# Side-chain chemistry at the interface of a minibinder and a FAS1-like dehydratase domain

A site that combines helices with an exposed strand edge poses two chemical problems. A binder must satisfy the strand's backbone hydrogen bonds while fitting side chains onto a surface where nonpolar and charged groups lie close together. The target here, a FAS1-like dehydratase domain-containing protein from Sporosarcina, presented such a site. All structures and outcomes were computational predictions, and no binding was measured.

Target sequence: MKTSTESIVFTKEDVLQYCEAIGEENKLYTCGDYAKSHGFQTIPLPSTMPLIMYRLFTIPWEHDGGVMIHRKQECSTFRRMFIDEEYTGDITLTNVVSRKSYTFREETLSIYDKSGELCFQGTSHLVVGDTT

Starting minibinder: LSARARRLYIKLLRSLHRLQEEEEEEKEKKGKNKNKPIKVSVDLKEIGGSFFFSRPYFLALLDSILSR

Predicted complex (target, then binder):
């Protein structure tokens, strides 16, 4: 089961806000000239920032009133991502294991560049409980 | 939004970020295959325990990290 495809462009301002939030001070992420002097085409995204794309999706397998525990987060980086580039992505329901009173769920965010190459995957391990 | 939930998720993102930086550094030093993806994971119990949330609450947490 999969969401609709969404698109995103990360800006330099997005990266600055993210870095401030996580306490990253490396000029690689804040200065384009510095990034270029280190061999990058422009400012790269911080490695875990692509997870923020998750906020754009409507989750079709979700029902009202569900309560979740986020148990574990996995991230896989295949290709480096950059500011001011268009990316597309989806979320897939990759595993479901039901127990008596709760369900273990794995949801995988996949992000692709404009050539269709996979850049990033984030798998969230969730426990969804019945609170009644 | 709870300040505790926000701190947990910022800690999660920071932990994943640091782990990936360490893996990238190790890969560069050892000359590992550049075609392999860099994989990292964090168990939320290891960084501060579990937190109950709803989907809309989780999305609001992500929005709060970026002011968009």
């Amino acid at each position: 089961m999969k969401t609709s495809t969404e698109s995103i462009v990360f800006t330099k301002e997005d990266v600055l806000q993210y870095c401030e939030a996580i306490g990253e001070e490396n000029k690689l992420y804040t200065c384009g000239d510095y990034a270029k002097s280190h061999g990058f085409q422009t400012i790269p995204l911080p490695s875990t920032m692509p997870l923020i794309m998750y906020r754009l999706f409507t989750i079709p397998w979700e029902h009202d009133g569900g309560v979740m525990i986020h148990r574990k987060q996995e991230c896989s980086t295949f290709r480096r991502m950059f500011i001011d580039e268009e990316y597309t992505g989806d979320i897939t329901l990759t595993n479901v294991v039901s127990r008596k009173s709760y369900t273990f769920r794995e949801e995988t965010l996949s992000i692709y560049d404009k050539s269709g190459e996979l850049c990033f995957q984030g798998t969230s391990h969730l426990v969804v409980g019945d609170t009644t | 939004l709870s300040a505790r939930a926000r701190r947990l998720y910022i800690k999660l993102l920071r932990s994943l970020h640091r782990l990936q930086e360490e893996e990238e550094e190790e890969k560069e030093k050892k000359g590992k295959n550049k075609n392999k993806p860099i994989k990292v994971s964090v168990d939320l119990k290891e960084i501060g325990g579990s937190f109950f949330f709803s989907r809309p609450y989780f999305l609001a947490l992500l929005d709060s990290i970026l002011s968009r």

The 68-residue binder began with its first and third helices against the target's helical surface and its strand paired with target residues 71 to 77. Each trial mutated the incumbent, the best design up to that point. Mutated positions always belong to the binder.

## 1. Position 16

Changing L to K at position 16 made the design far inferior by the score. In the first helix, L16 had rested against target T48, Q73 and C75; with lysine, no reliable pose was predicted. A charge was probably costly in this enclosed, uncharged spot.

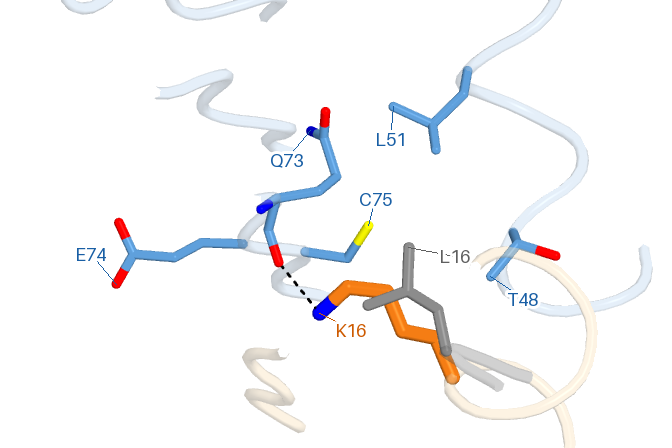
L to K at position 16 near target T48, Q73 and C75, with the old side chain gray, the new one orange and target residues blue. Dashes in these pictures mark polar contacts in a single prediction; only those that persist from model to model count as bonds in the text.

## 2. Positions 17, 20 and 38

Three mutations, H to L at position 17, Q to S at position 20 and I to E at position 38, left the score about level. L17 gave up histidine's hydrogen bonds to target E24 and S47 but lay against E24 and P46. S20 bonded to target S47 instead of T77, and E38 kept the backbone bond to T77. New contacts, including a salt bridge from binder K39 to target E74, may have offset the losses.

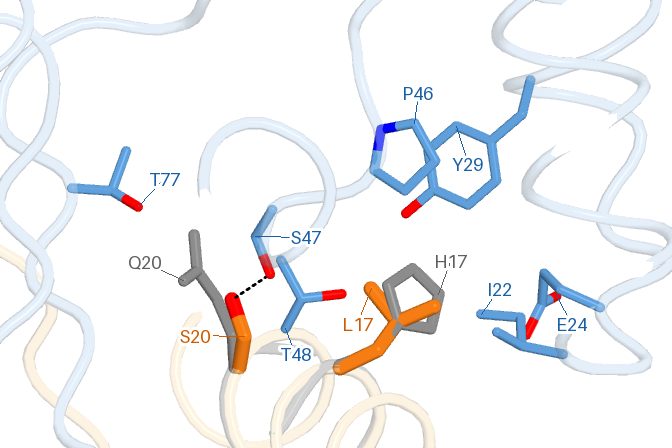
H to L at position 17 and Q to S at position 20, with target E24, P46, S47 and T77.

## 3. Positions 40, 43 and 54

The score hardly moved with V to I at position 40, D to T at position 43 and S to I at position 54. On the strand, I40 kept its backbone bond to target C75 and added packing there, while T43 remained peripheral. In the loop, I54 met target V67 as binder F52 left it, suggesting an exchange of contacts with little net gain.

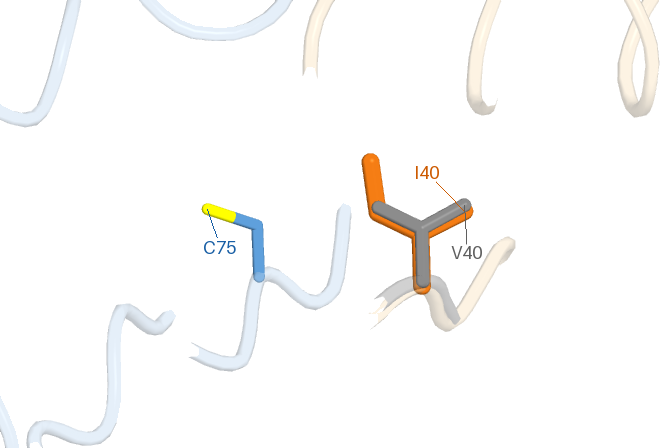
V to I at position 40 beside target C75.

## 4. Position 55

R to M at position 55 proved superior by the score and became the incumbent. In the third helix, arginine had formed salt bridges with target E62 and E107, but also lay near the positive R105. Methionine packed against target Y54, M68, H70, S124 and L126 and made a backbone bond to M68, while binder F53 switched its backbone partner from M68 to H70. A flexible, nonpolar chain apparently suited this pocket better than a charged one.

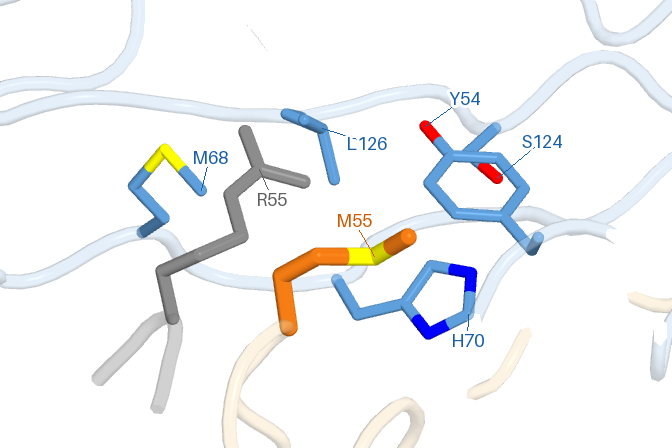
R to M at position 55 among target Y54, M68, H70, S124 and L126, with the old binder superimposed on the new pose.

## 5. Position 38

With I to T at position 38, the design roughly tied the incumbent. Both residues bonded to target T77 through the backbone, which probably explains the tolerance for a more polar side chain.

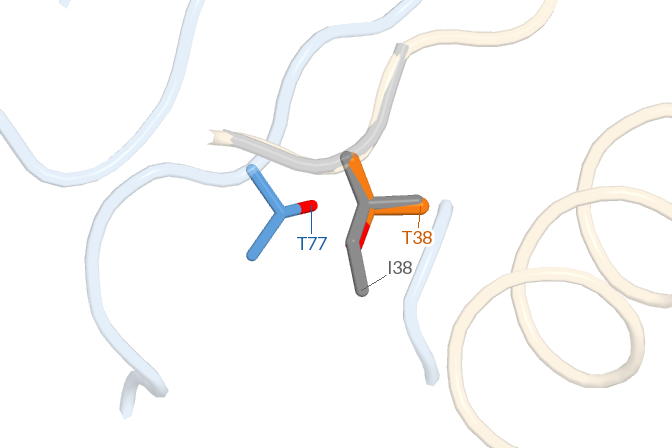
I to T at position 38 beside target T77.

## 6. Positions 16, 21 and 58

Together, L to T at position 16, E to Q at position 21 and F to Y at position 58 were far inferior by the score. T16 retained target T48 but no longer reached Q73 or C75. Q21 replaced a repulsion from target E24 with a hydrogen bond. Y58 moved from target H70 to Y54, and binder Y9 also lost H70. The shortened side chain at 16 was a plausible cause, given trial 1, but was not isolated.

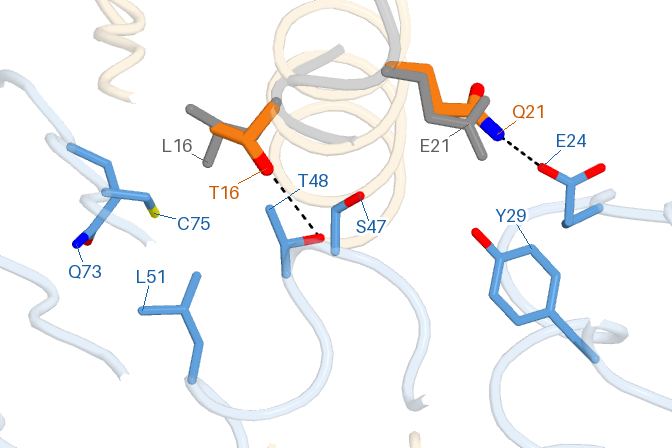
L to T at position 16 and E to Q at position 21, with target E24, T48, Q73 and C75.

## 7. Position 43

D to E at position 43 made no appreciable difference to the score. Aspartate had only grazed target R71 and K72. The longer glutamate rested against K72 but formed no salt bridge.

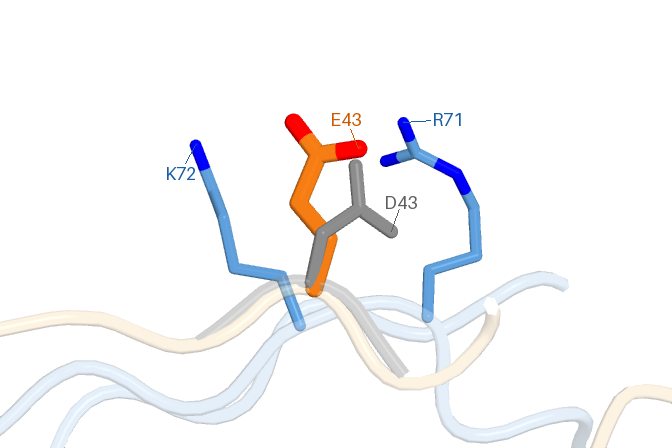
D to E at position 43 near target R71 and K72.

## 8. Positions 14 and 58

Pairing R to W at position 14 with F to Y at position 58 gave an inferior score. W14 lay against target I22 and E24 but lost arginine's hydrogen bond to the I22 backbone. Y58 contacted target Y54 as well as H70. As in trial 6, binder F53 returned to target M68, so tyrosine may have shifted the loop, although either mutation could have caused the decline.

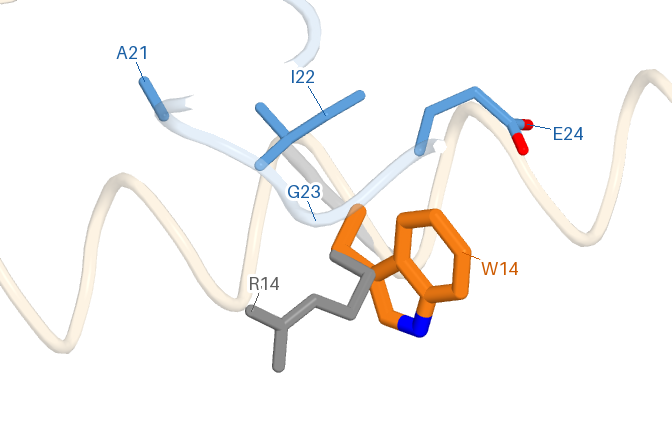
R to W at position 14 near target I22 and E24.

## 9. Position 20

Q to H at position 20 was neutral by the score. Histidine reproduced glutamine's packing on target S47 and its hydrogen bond to T77, so one polar side chain seemed to stand in for the other.

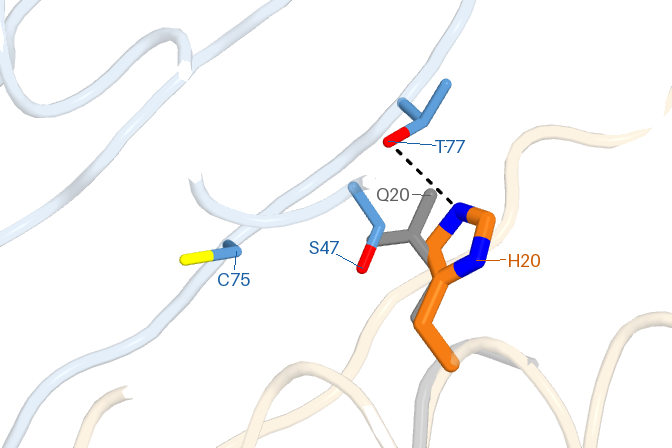
Q to H at position 20 with target S47 and T77.

## 10. Position 62

The design bearing L to I at position 62 scored on a par with the incumbent. This third-helix residue kept target I52 and traded L51 for R55, while binder F58 picked up L51. Either aliphatic shape appeared adequate.

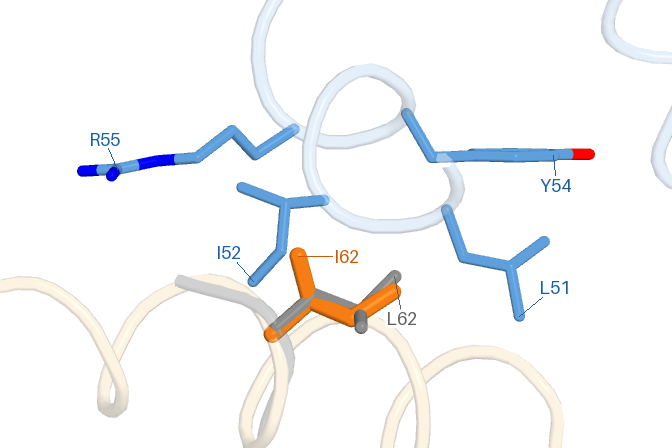
L to I at position 62 with target L51, I52 and R55.

## 11. Positions 38 and 68

An inferior score followed I to V at position 38 and R to K at position 68. V38 preserved the backbone bond to target T77. The terminal arginine had scarcely met the target, whereas K68 formed a salt bridge with target D14. However, binder Y9, L13 and S67 lost contacts with target H70, I22 and Q17, respectively, which may have outweighed the new ion pair.

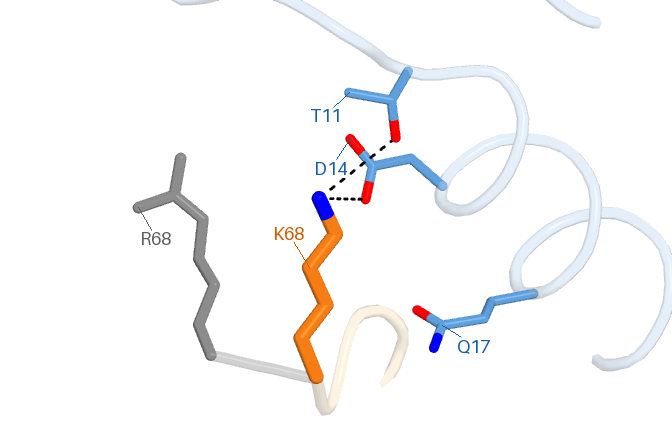
R to K at position 68 near target D14 and Q17, with the old binder superimposed on the new pose.

## 12. Position 24

E to M at position 24 left the score essentially unchanged. Binder E24 had paired with target R80; methionine lay against target T77 instead. Binder E28 took over the salt bridge, perhaps compensating.

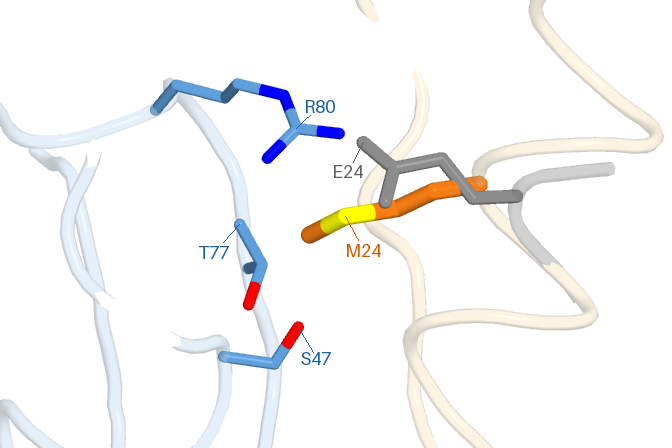
E to M at position 24 with target T77 and R80.

## 13. Positions 20, 27 and 39

The combination of Q to H at position 20, K to R at position 27 and K to R at position 39 was superior by the score and was carried forward. H20 packed on target S47 and T77, position 27 still had no persistent contact, and R39 gave up lysine's salt bridge with target E74 to lie against S76. Since H20 alone had been neutral, at least one arginine probably contributed, but the contacts offered no clear explanation.

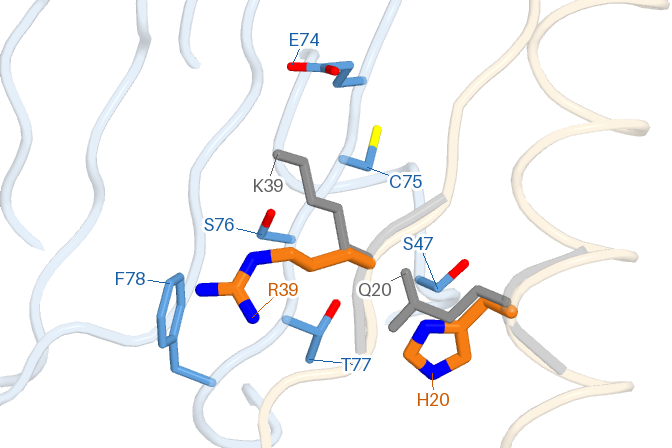
K to R at position 39 and Q to H at position 20, with target S47, E74, S76 and T77.

## 14. Positions 52 and 53

Introducing F to P at position 52 and F to M at position 53 yielded a superior score and a new incumbent. P52 abandoned phenylalanine's packing on target V67 and I69, while M53 kept the backbone bond to H70. The contacts did not account for the gain; proline may have stiffened the loop in a useful shape.

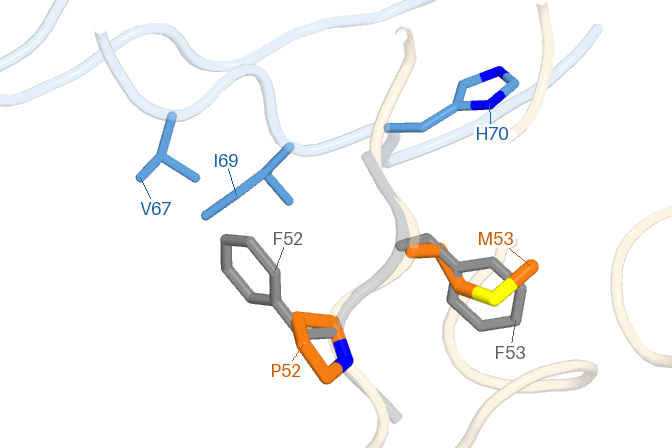
F to P at position 52 and F to M at position 53, with target V67, I69 and H70.

## 15. Positions 44 and 66

Two isomeric mutations, L to I at position 44 and L to I at position 66, were inferior by the score. I44 still met target H70, R71 and K72, and I66 still met D14 and I52. Only binder I65 lost packing, on target I52, so the contacts explained little. Branching nearer the backbone may have fitted less well at either position.

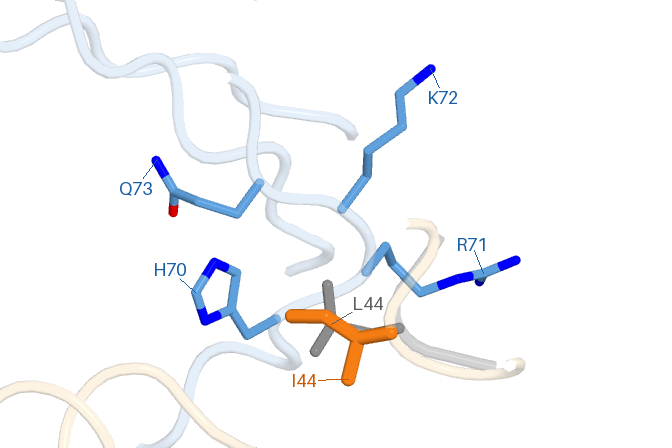
L to I at position 44 with target H70, R71 and K72.

## 16. Positions 39, 40 and 62

The incumbent remained superior by the score to a variant with R to D at position 39, V to H at position 40 and L to Y at position 62. D39 kept a hydrogen bond to target S76 but lost the packing, and H40 kept its backbone bond to C75. Y62 added target Y54 to L51 and I52, while binder M53 lost its bond to H70. Crowding by a larger ring, or an acid near target E74, could have been responsible.

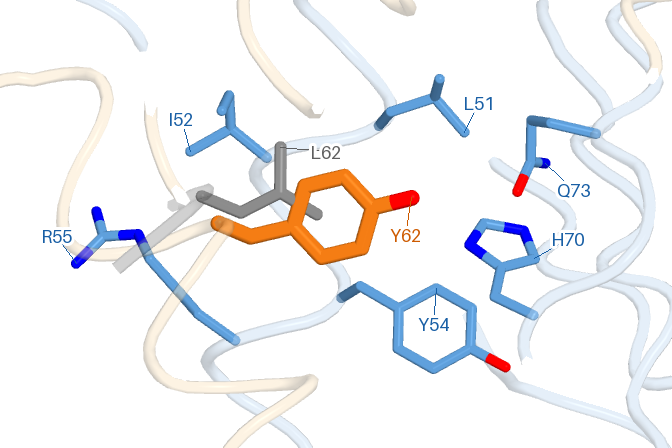
L to Y at position 62 with target L51, I52, Y54 and H70.

## 17. Positions 55, 63 and 68

M to R at position 55, D to E at position 63 and R to Q at position 68 produced a design inferior by the score. Binder R55 regained a salt bridge with target E107 but lost methionine's packing on Y54, H70 and S124. E63 lost aspartate's salt bridge with target R55, and Q68 shed the contacts arginine had by then made with target V9, D14 and R55. The result agreed with trial 4, although all three mutations removed interactions.

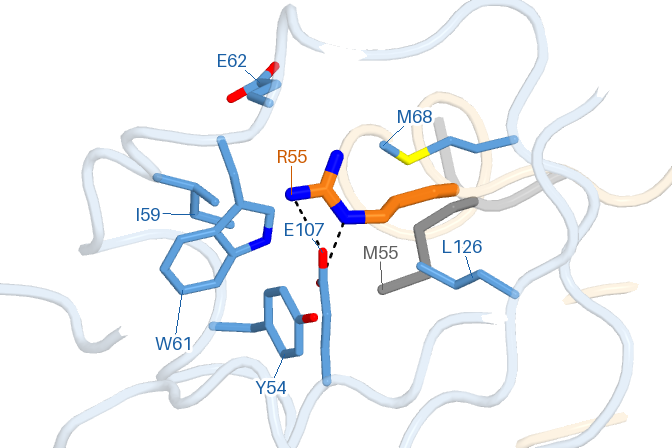
M to R at position 55 with target Y54, M68, E107 and L126.

## The resulting design

The best design overall came from trial 14. It retained H20, R27, R39, P52, M53 and M55, had a confidently predicted interface, and was far superior to the start by the score.

Final sequence: LSARARRLYIKLLRSLHRLHEEEEEEREKKGKNKNKPIRVSVDLKEIGGSFPMSMPYFLALLDSILSR

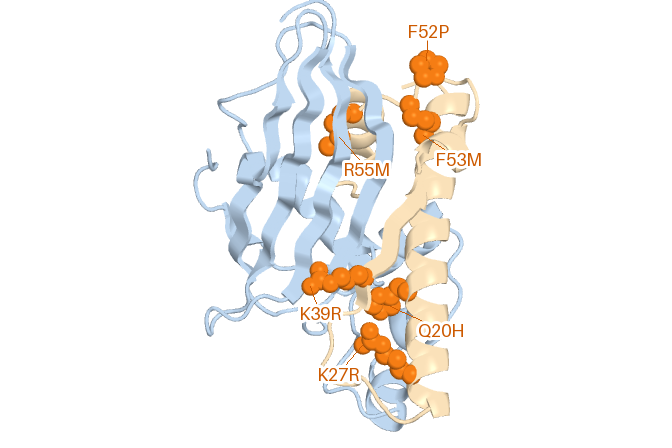
The final complex, with the target pale blue, the binder pale orange and side chains that differ from the start as orange spheres.

## What the predictions favored

The modelled interface rested on backbone bonds from binder positions 38, 40, 42, 44, 53 and 55 to the target's strand, alongside nonpolar packing by binder L13, L62 and I65 on target Y18, I22, L51 and I52. The clearest preferences were for leucine at 16, beside target Q73, and methionine at 55, in the pocket around target Y54, M68 and L126. Positive charge at either position was disfavored, even when arginine at 55 formed salt bridges.

Evidence from combined mutations more tentatively favored binder P52 with M53, and R27 with R39 and H20. It also supported keeping R14 for its hydrogen bond, F58 over tyrosine, leucines at 44 and 66, and the charged D63 and R68. Position 62 accepted either leucine or isoleucine, and positions 20, 24, 38 and 43 tolerated the single mutations tried. Extra salt bridges or larger rings did not in themselves improve predicted binding, and were best avoided where they displaced existing packing or hydrogen bonds.